The target is the bacterial ribonuclease VapC.

Target sequence: MGVIFDTSEIITLERNRGQIAEIVLGREDELFGISVITVAELLHGVERADTETRKIKRQAFVEKVIEFFPVYSVDVTVARIYARLWASLAQKNLTVGAHDLIIAATAMALNYTVITSNLRDYKKIEGLKIEEKN

Starting antibody Fv, with each chain numbered sequentially: VH: QVQLQQPGADLVRPGVSVKLSCKASGYISTRTVINWVKQRPGQGLEWIGMIFPAFEYERLSQKFKDKATLTVDKSSSTAYMQLSSPTSEDSAVYYCARSMLGRGDFKYWGQGTLVTVSA VL: DIVLTQSPASLTVSLGQRATISCRASKSVEFRGRQRLEWYQQKPGQPPKLLIYRASNLQSGIPARFSGSGSRTDFTLTINPVEADDVATYYCQQSYNWLSTFGGGTKLEIK

This is the structural model for those sequences.
Amino acid sequence: MGVIFDTSEIITLERNRGQIAEIVLGREDELFGISVITVAELLHGVERADTETRKIKRQAFVEKVIEFFPVYSVDVTVARIYARLWASLAQKNLTVGAHDLIIAATAMALNYTVITSNLRDYKKIEGLKIEEKN
Amino acid sequence: QVQLQQPGADLVRPGVSVKLSCKASGYISTRTVINWVKQRPGQGLEWIGMIFPAFEYERLSQKFKDKATLTVDKSSSTAYMQLSSPTSEDSAVYYCARSMLGRGDFKYWGQGTLVTVSA
Amino acid sequence: DIVLTQSPASLTVSLGQRATISCRASKSVEFRGRQRLEWYQQKPGQPPKLLIYRASNLQSGIPARFSGSGSRTDFTLTINPVEADDVATYYCQQSYNWLSTFGGGTKLEIK
Repeated sequence: MGVIFDTSEIITLERNRGQIAEIVLGREDELFGISVITVAELLHGVERADTETRKIKRQAFVEKVIEFFPVYSVDVTVARIYARLWASLAQKNLTVGAHDLIIAATAMALNYTVITSNLRDYKKIEGLKIEEKN
Repeated sequence: QVQLQQPGADLVRPGVSVKLSCKASGYISTRTVINWVKQRPGQGLEWIGMIFPAFEYERLSQKFKDKATLTVDKSSSTAYMQLSSPTSEDSAVYYCARSMLGRGDFKYWGQGTLVTVSA
Repeated sequence: DIVLTQSPASLTVSLGQRATISCRASKSVEFRGRQRLEWYQQKPGQPPKLLIYRASNLQSGIPARFSGSGSRTDFTLTINPVEADDVATYYCQQSYNWLSTFGGGTKLEIK
């Protein structure tokens, strides 16, 4: 049993560090982590910083995230699930961003729940376990 | 096994801020939480607050928000509590205690620092 | 803040008998199906020692004559049989969310 945080929840953590304590309180027996694509998105935000001061600050936060969270790779198991979801969404004429779809496929490969405040896109994905972050 | 080292005593003049230390022996897990607890002579235990070193997140009880500041130096595995503007009411033993993020039990305790605020 | 009220404040029992200590919370301390309540023993000049976590789980190294029970707002620490080494003050502590509080303590004595 475990959880995968979507990228937006990690970005919110930068502004409210106490959120990690709230989310994991009473979950000492659960596994948790993030997709490597979330790491890529966070590092992209570092490279997009408009000042050197902001870049340094974002980099420092991203390194704390990498140190704290288990990071899950996109392997062939995840790729197989991703391909099925992508084809299924296309047949239904639905669109989910590629990075969110990778996060969902990672969670499904692990049989984990996605924690997100952005239910709109994740609800489109049949079979995905989702927990809304309030 | 984790051990928490605290100095045994500190004599403090009124109004002069004091910084108490709590050094963890060995590796500090990324899920480690350091709690601070006050006990006046002959009285019960009061939770002051906690610090989560991985994200430098501090939480204080309402009573201590203007009295205590919690910090950590990860490189020395040392947590600190600073008492501002000490009075005789701050004379107490101060414990540090470890919990793990997501749990509430304090399994490991320091031996406590006796702070005496001179009259 | 969640207020923990311990009773009695002081308890005197005979060696070999059962001691019962109560802790009542002003609000339920159940979080995600777990009772976020701990029990500690403290002897003079020593830090507190964890006895029971999450209401009923015996900490490693603690004798089986210590037990905890209860849920939500009403909790009990039982020592049976009481031995001479049990002379101490006992505290409950709640950890419902990251803001913790302690009960006022119960002093156990042997007559």

All structures and binding outcomes here are computed predictions, not measurements.

## Trial 1

Heavy G102, in CDR-H3, forms a backbone-to-backbone hydrogen bond with target G26. Does G102F hurt predicted binding?

Result: Yes, it hurts. The new ring lies against target V24, E28 and F32, but the hydrogen bond disappears and heavy L101 leaves target A21. In this setting, fitting the ring may shift the loop at too high a cost. The starting design remains the current lead.

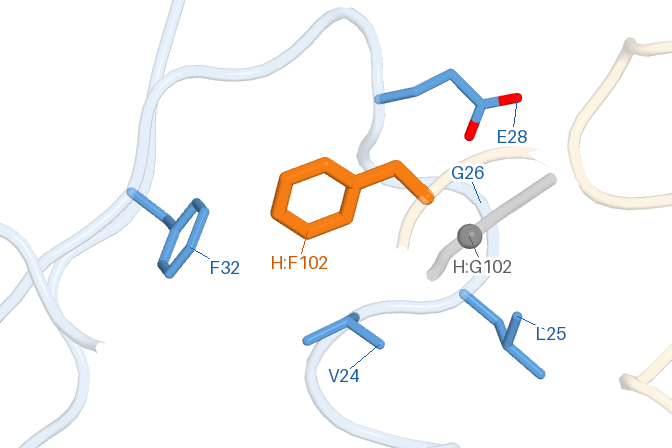
Heavy G102F near target V24, G26, E28 and F32, with the old side chain gray, the new one orange and target residues blue. Each close-up shows one of several predicted models, with close polar atoms joined by dashes; the discussion ignores those that don't recur across predictions.

## Trial 2

Neither heavy I28 nor heavy K107 keeps steady contact with the target. What happens to predicted binding with I28T and K107E?

Result: It stays put, and neither change is kept. The replacements also make no lasting contact, which probably explains why even a charge reversal matters so little.

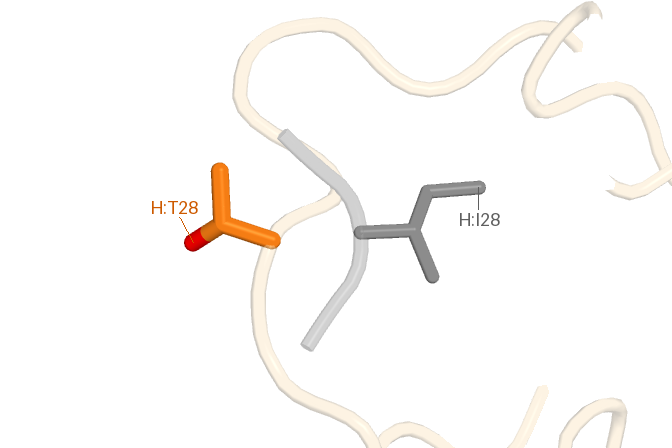
Heavy I28T, with no target residue close enough to draw.

## Trial 3

Heavy T30 rests on target F68. Light R32 hydrogen-bonds to the backbone of target I23 and L25 and lies against the like-charged target R27. What is the predicted consequence of heavy T30P with light R32Y?

Result: Decline, and a large one, so both are dropped. The model cannot place the antibody reliably, leaving no contacts to interpret. Proline could distort CDR-H1, or tyrosine could fail to replace arginine's hydrogen bonds.

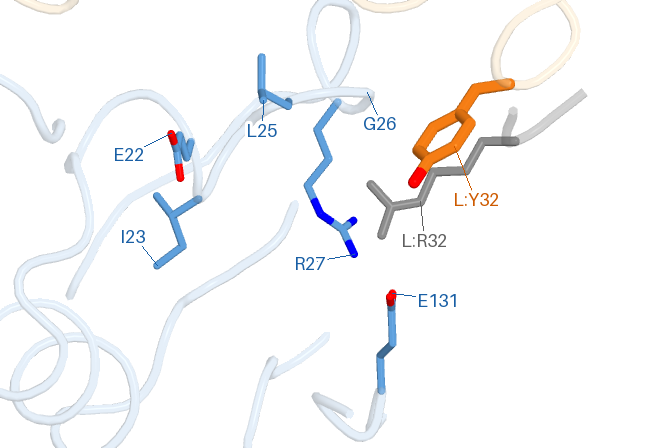
Light R32Y near target I23, L25, G26 and R27.

## Trial 4

Heavy T30S alone trims a methyl group from the residue touching target F68. Is this variant a weaker or stronger predicted partner?

Result: Weaker, it appears, and T30 stays. Serine still touches target F68, while light R32 loses its hydrogen bond to target I23. Threonine's branched shape may help seat the loop, though the contacts give no clear explanation.

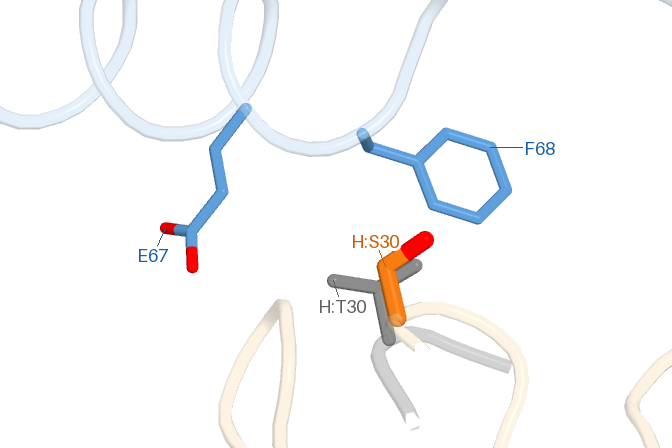
Heavy T30S beside target E67 and F68.

## Trial 5

Light W98, in CDR-L3, only grazes target E22 and L25. Would W98L make the antibody a weaker binder in the model?

Result: Not weaker; stronger, in fact, and it becomes the current lead. Leucine settles against target A21. A smaller, flexible hydrophobic side chain probably fits this helix surface better than a broad, rigid indole.

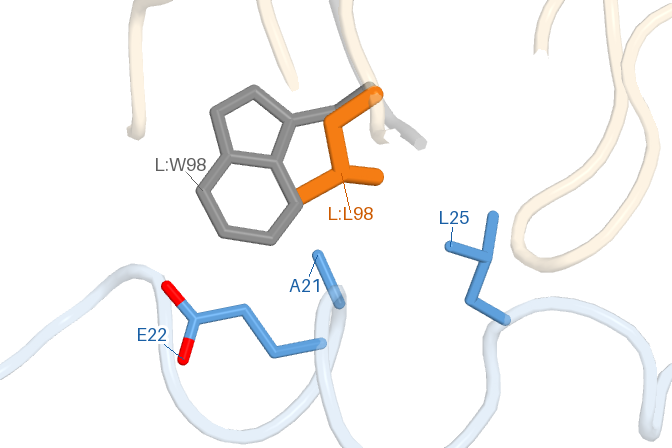
Light W98L beside target A21, E22 and L25.

## Trial 6

Heavy T30 touches target F68, and heavy G102 bonds to the backbone of target G26. Is T30P with G102L expected to strengthen, weaken or preserve binding?

Result: It weakens binding greatly, by this estimate, and both are discarded. No dependable binding arrangement emerges. T30P has now appeared in two large declines, which casts suspicion on proline without isolating it.

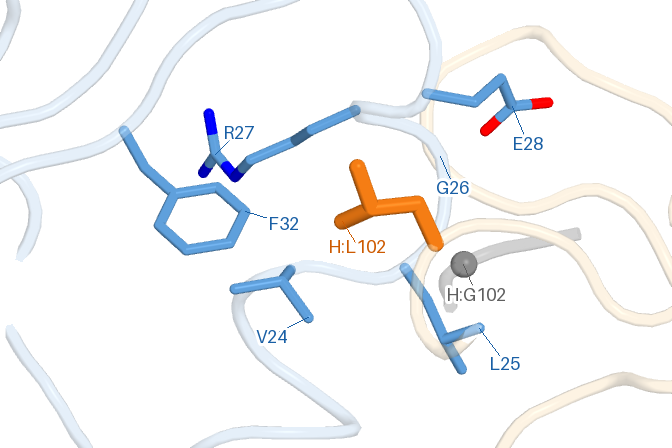
Heavy G102L near target V24, G26, E28 and F32.

## Trial 7

Heavy F52, in CDR-H2, contacts target I20 and F68, while light R54 forms a salt bridge with target E28. Does heavy F52I with light R54N hurt predicted binding?

Result: Yes, it hurts, and the current lead stands. Isoleucine merely brushes target A21, and asparagine offers target E28 a neutral hydrogen bond. Lost aromatic packing, lost charge pairing or both could be responsible.

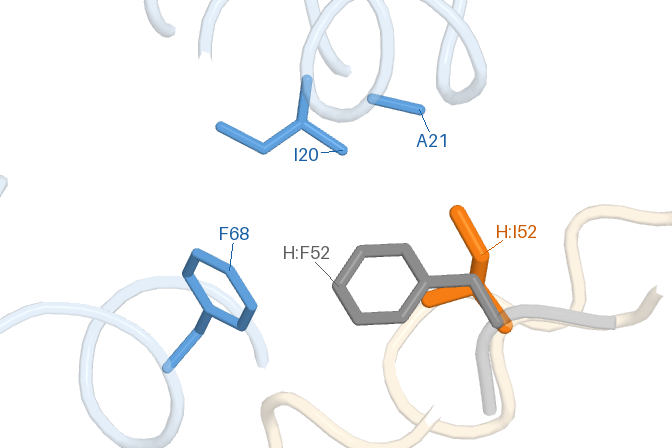
Heavy F52I near target I20, A21 and F68.

## Trial 8

Heavy A54, in CDR-H2, scarcely reaches target K64 and F68. What happens to predicted binding with A54F?

Result: It stays about level, so the change is set aside. F54 packs against target K64, E67 and F68 and gains a backbone hydrogen bond to K64. However, heavy F55 loses target F61, heavy E56 loses its salt bridge to target K64, and heavy K74 approaches that same positive residue. These costs may cancel the gains, which include light-chain salt bridges to target E28 and E131.

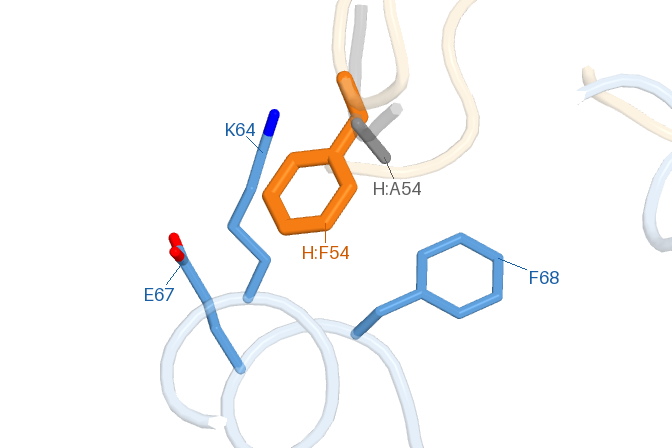
Heavy A54F beside target K64, E67 and F68.

## Trial 9

Heavy T30 sits on target F68, and heavy F52 on target I20 and F68. What verdict describes the predicted effect of T30V with F52W?

Result: Decline, a steep one, and neither is kept. Valine touches target F32 and F68. Tryptophan reaches target L13, I20 and A21 but leaves F68, while heavy F55 trades target I20 for F69 and heavy E56 loses its salt bridge. The larger ring may crowd its neighbor, although valine could also contribute.

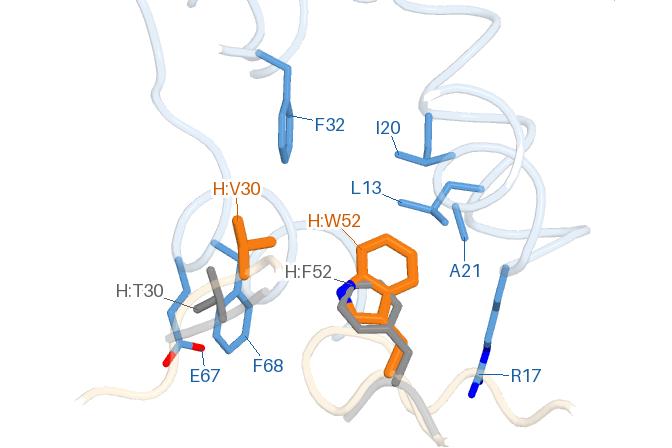
Heavy F52W and T30V among target L13, I20, A21, F32 and F68.

## Trial 10

Heavy Y57 lies against target R17 and G18. Light R32 bonds to the backbone of target I23 and L25, beside target R27. Does heavy Y57D with light R32K give a weaker or stronger predicted partner?

Result: Apparently neither, and the current lead is unchanged. Aspartate makes only glancing contact, lysine rests on target G26 without arginine's hydrogen bonds, and heavy G102 loses its backbone bond. A new salt bridge from heavy R59 to target E22 may help compensate.

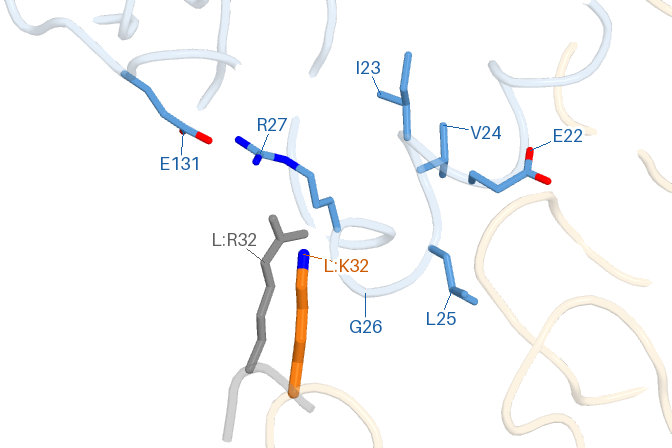
Light R32K near target I23, L25, G26 and R27.

## Trial 11

Heavy F55 nestles among target L13, I20, F61 and F68, while light F31 covers target L25. Would heavy F55V with light F31V weaken modelled binding?

Result: Yes, it makes a far weaker binder, and both rings stay. The predicted placement is too uncertain to read. Valine is plausibly too short for the hydrophobic pocket around heavy F55, but the light-chain change may share the blame.

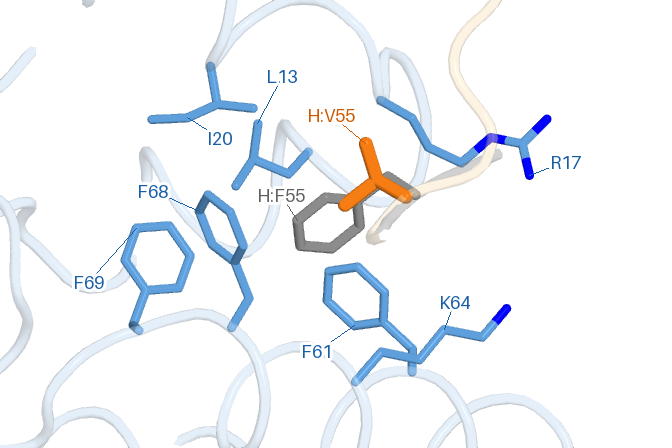
Heavy F55V among target L13, I20, F61 and F68.

## Trial 12

Heavy A54 lightly touches target K64 and F68, and light F31 contacts target L25. Is heavy A54F with light F31L expected to strengthen, weaken or preserve binding?

Result: It strengthens binding, by this estimate, and both join the current lead. F54 again engages target K64, E67 and F68, leucine keeps target L25, and light R36 gains a salt bridge to target E28. Since A54F alone was neutral on the same design, F31L seems to make the difference, by itself or in partnership. Leucine may let the light chain sit more comfortably.

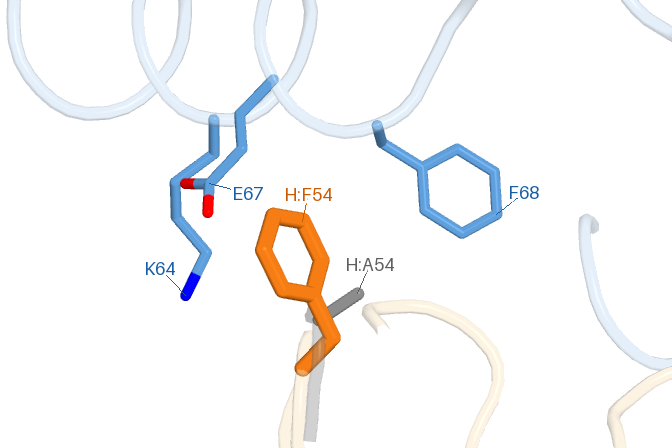
Heavy A54F with target K64, E67 and F68.

## Trial 13

Heavy T30 now contacts target E67 and F68, and heavy F52 contacts target F68. Does T30I with F52W hurt predicted binding?

Result: Yes, it hurts, so both are dropped. Isoleucine retains only target F68. Tryptophan adds target I20 and A21, but heavy F55 loses target L13 and I20, and light R36 loses its salt bridge. As in trial 9, tryptophan may be displacing F55 from its pocket.

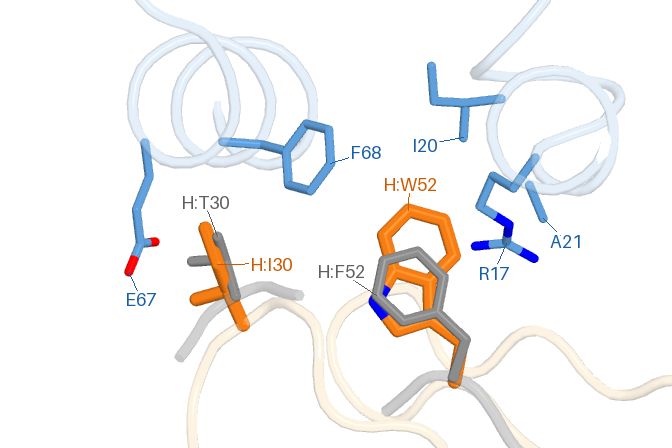
Heavy F52W and T30I near target I20, A21, E67 and F68.

## Trial 14

Heavy G102 holds its backbone bond to target G26, while light E30 has no steady target contact. What happens to predicted binding with heavy G102F and light E30I?

Result: It increases, and both enter the current lead. F102 packs against target V24, E28 and F32, this time keeping the G26 bond. Light I30 makes no steady contact, but light R32 gains a salt bridge to target E131 and light R36 bonds to the backbone of target G26.

The earlier changes may help accommodate the ring, and removing a negative charge may suit this acidic part of the target. Neither change is tested alone on this design, so the credit cannot be divided.

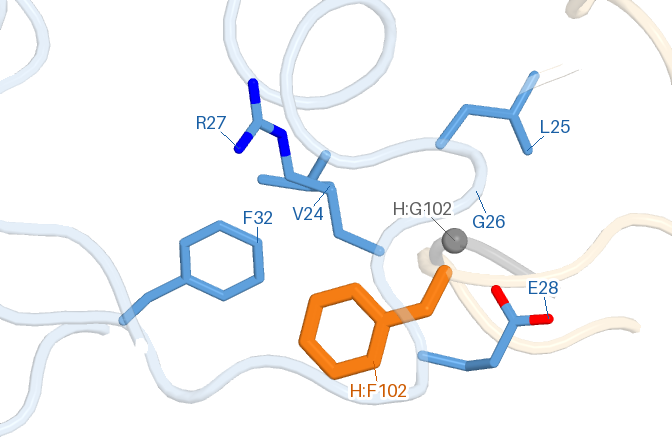
Heavy G102F beside target V24, G26, E28 and F32.

## Trial 15

Light N97, in CDR-L3, just skims target L25. What effect is N97T predicted to have on binding?

Result: None, essentially, and it is not kept. Threonine skims the same residue, suggesting that this edge position contributes little with either small polar side chain.

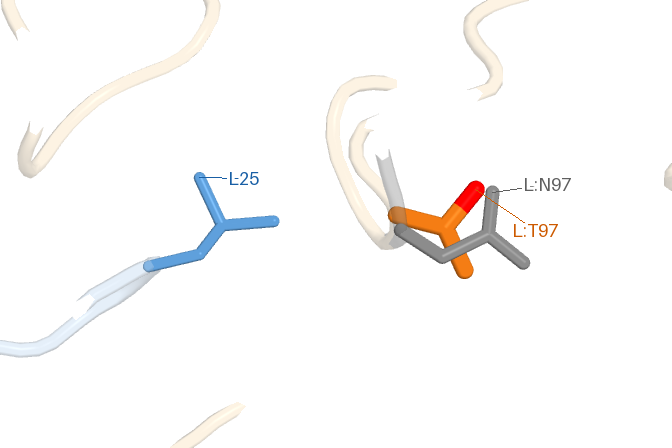
Light N97T near target L25.

## Trial 16

Heavy T30 touches target E67 and F68, while heavy G104, in CDR-H3, makes faint contact with target L25. Is the T30I and G104P variant a weaker or stronger predicted partner?

Result: Weaker, it appears, and the current lead stands. Proline packs against target L25, but isoleucine loses target E67 and heavy R31 loses its bond to the backbone of target F68. That loss, or a loop strained by proline, may outweigh the added packing.

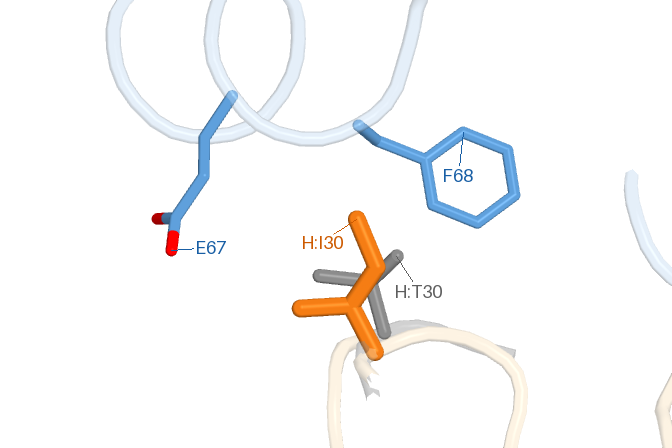
Heavy T30I beside target E67 and F68.

## Trial 17

Heavy T30 contacts target E67 and F68, and heavy K107 has no lasting contact. Would T30I with K107E make a weaker binder in the model?

Result: Not weaker, just about equivalent, and neither is kept. Glutamate makes no steady contact, and the losses around position 30 match those in trial 16. Since K107E was also part of a neutral pair earlier, T30I appears tolerable. That points toward G104P in trial 16 and, less directly, F52W in trial 13.

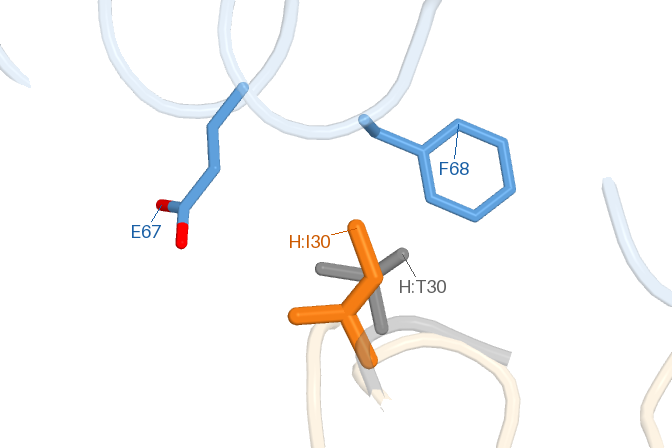
Heavy T30I near target E67 and F68.

## The final design

The best design comes from trial 14 and carries heavy A54F and G102F with light E30I, F31L and W98L. It is predicted to bind far better than the start, with a confidently modelled interface.

Final sequences: VH: QVQLQQPGADLVRPGVSVKLSCKASGYISTRTVINWVKQRPGQGLEWIGMIFPFFEYERLSQKFKDKATLTVDKSSSTAYMQLSSPTSEDSAVYYCARSMLFRGDFKYWGQGTLVTVSA VL: DIVLTQSPASLTVSLGQRATISCRASKSVILRGRQRLEWYQQKPGQPPKLLIYRASNLQSGIPARFSGSGSRTDFTLTINPVEADDVATYYCQQSYNLLSTFGGGTKLEIK

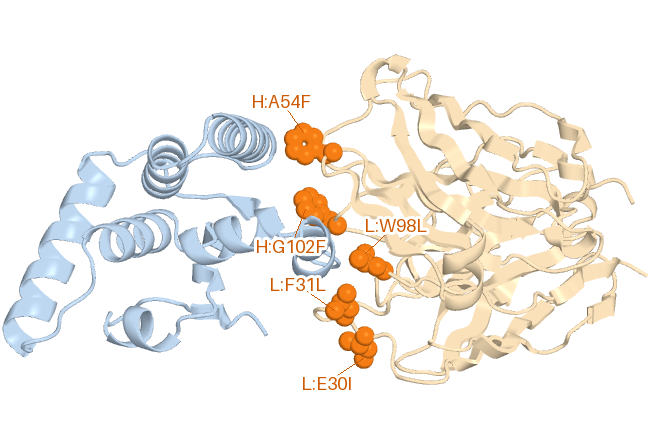
The whole final complex, with the target pale blue, the binder pale orange and side chains that differ from the start as orange spheres.

## What the predictions favor

The predictions favor phenylalanines on the target's hydrophobic helix surfaces. Heavy F55 covers target L13, I20 and F68, flanked by heavy F52 and F54, with heavy T30 at the edge. Heavy L101 covers target A21 and V24. Heavy F102 reaches target V24 and F32, and is favored in the design that preserves its backbone bond to target G26. Around target A21 and L25, leucines at light 31 and 98 fare better than the original aromatics.

The target's acidic residues pair with arginines: light R36 and R54 with E28, light R34 with D29, light R32 with E131, and heavy R59 with E22. The predictions also favor the design with no negative charge at light 30.

Serine at heavy 30 is disfavored on its own. Proline at heavy 30 or 104, tryptophan or isoleucine at heavy 52, valine at heavy 55 and loss of the charge at light 54 all warrant caution, though each is tested only alongside another change. Added contacts appear most useful when neighboring side chains and backbone bonds stay in place.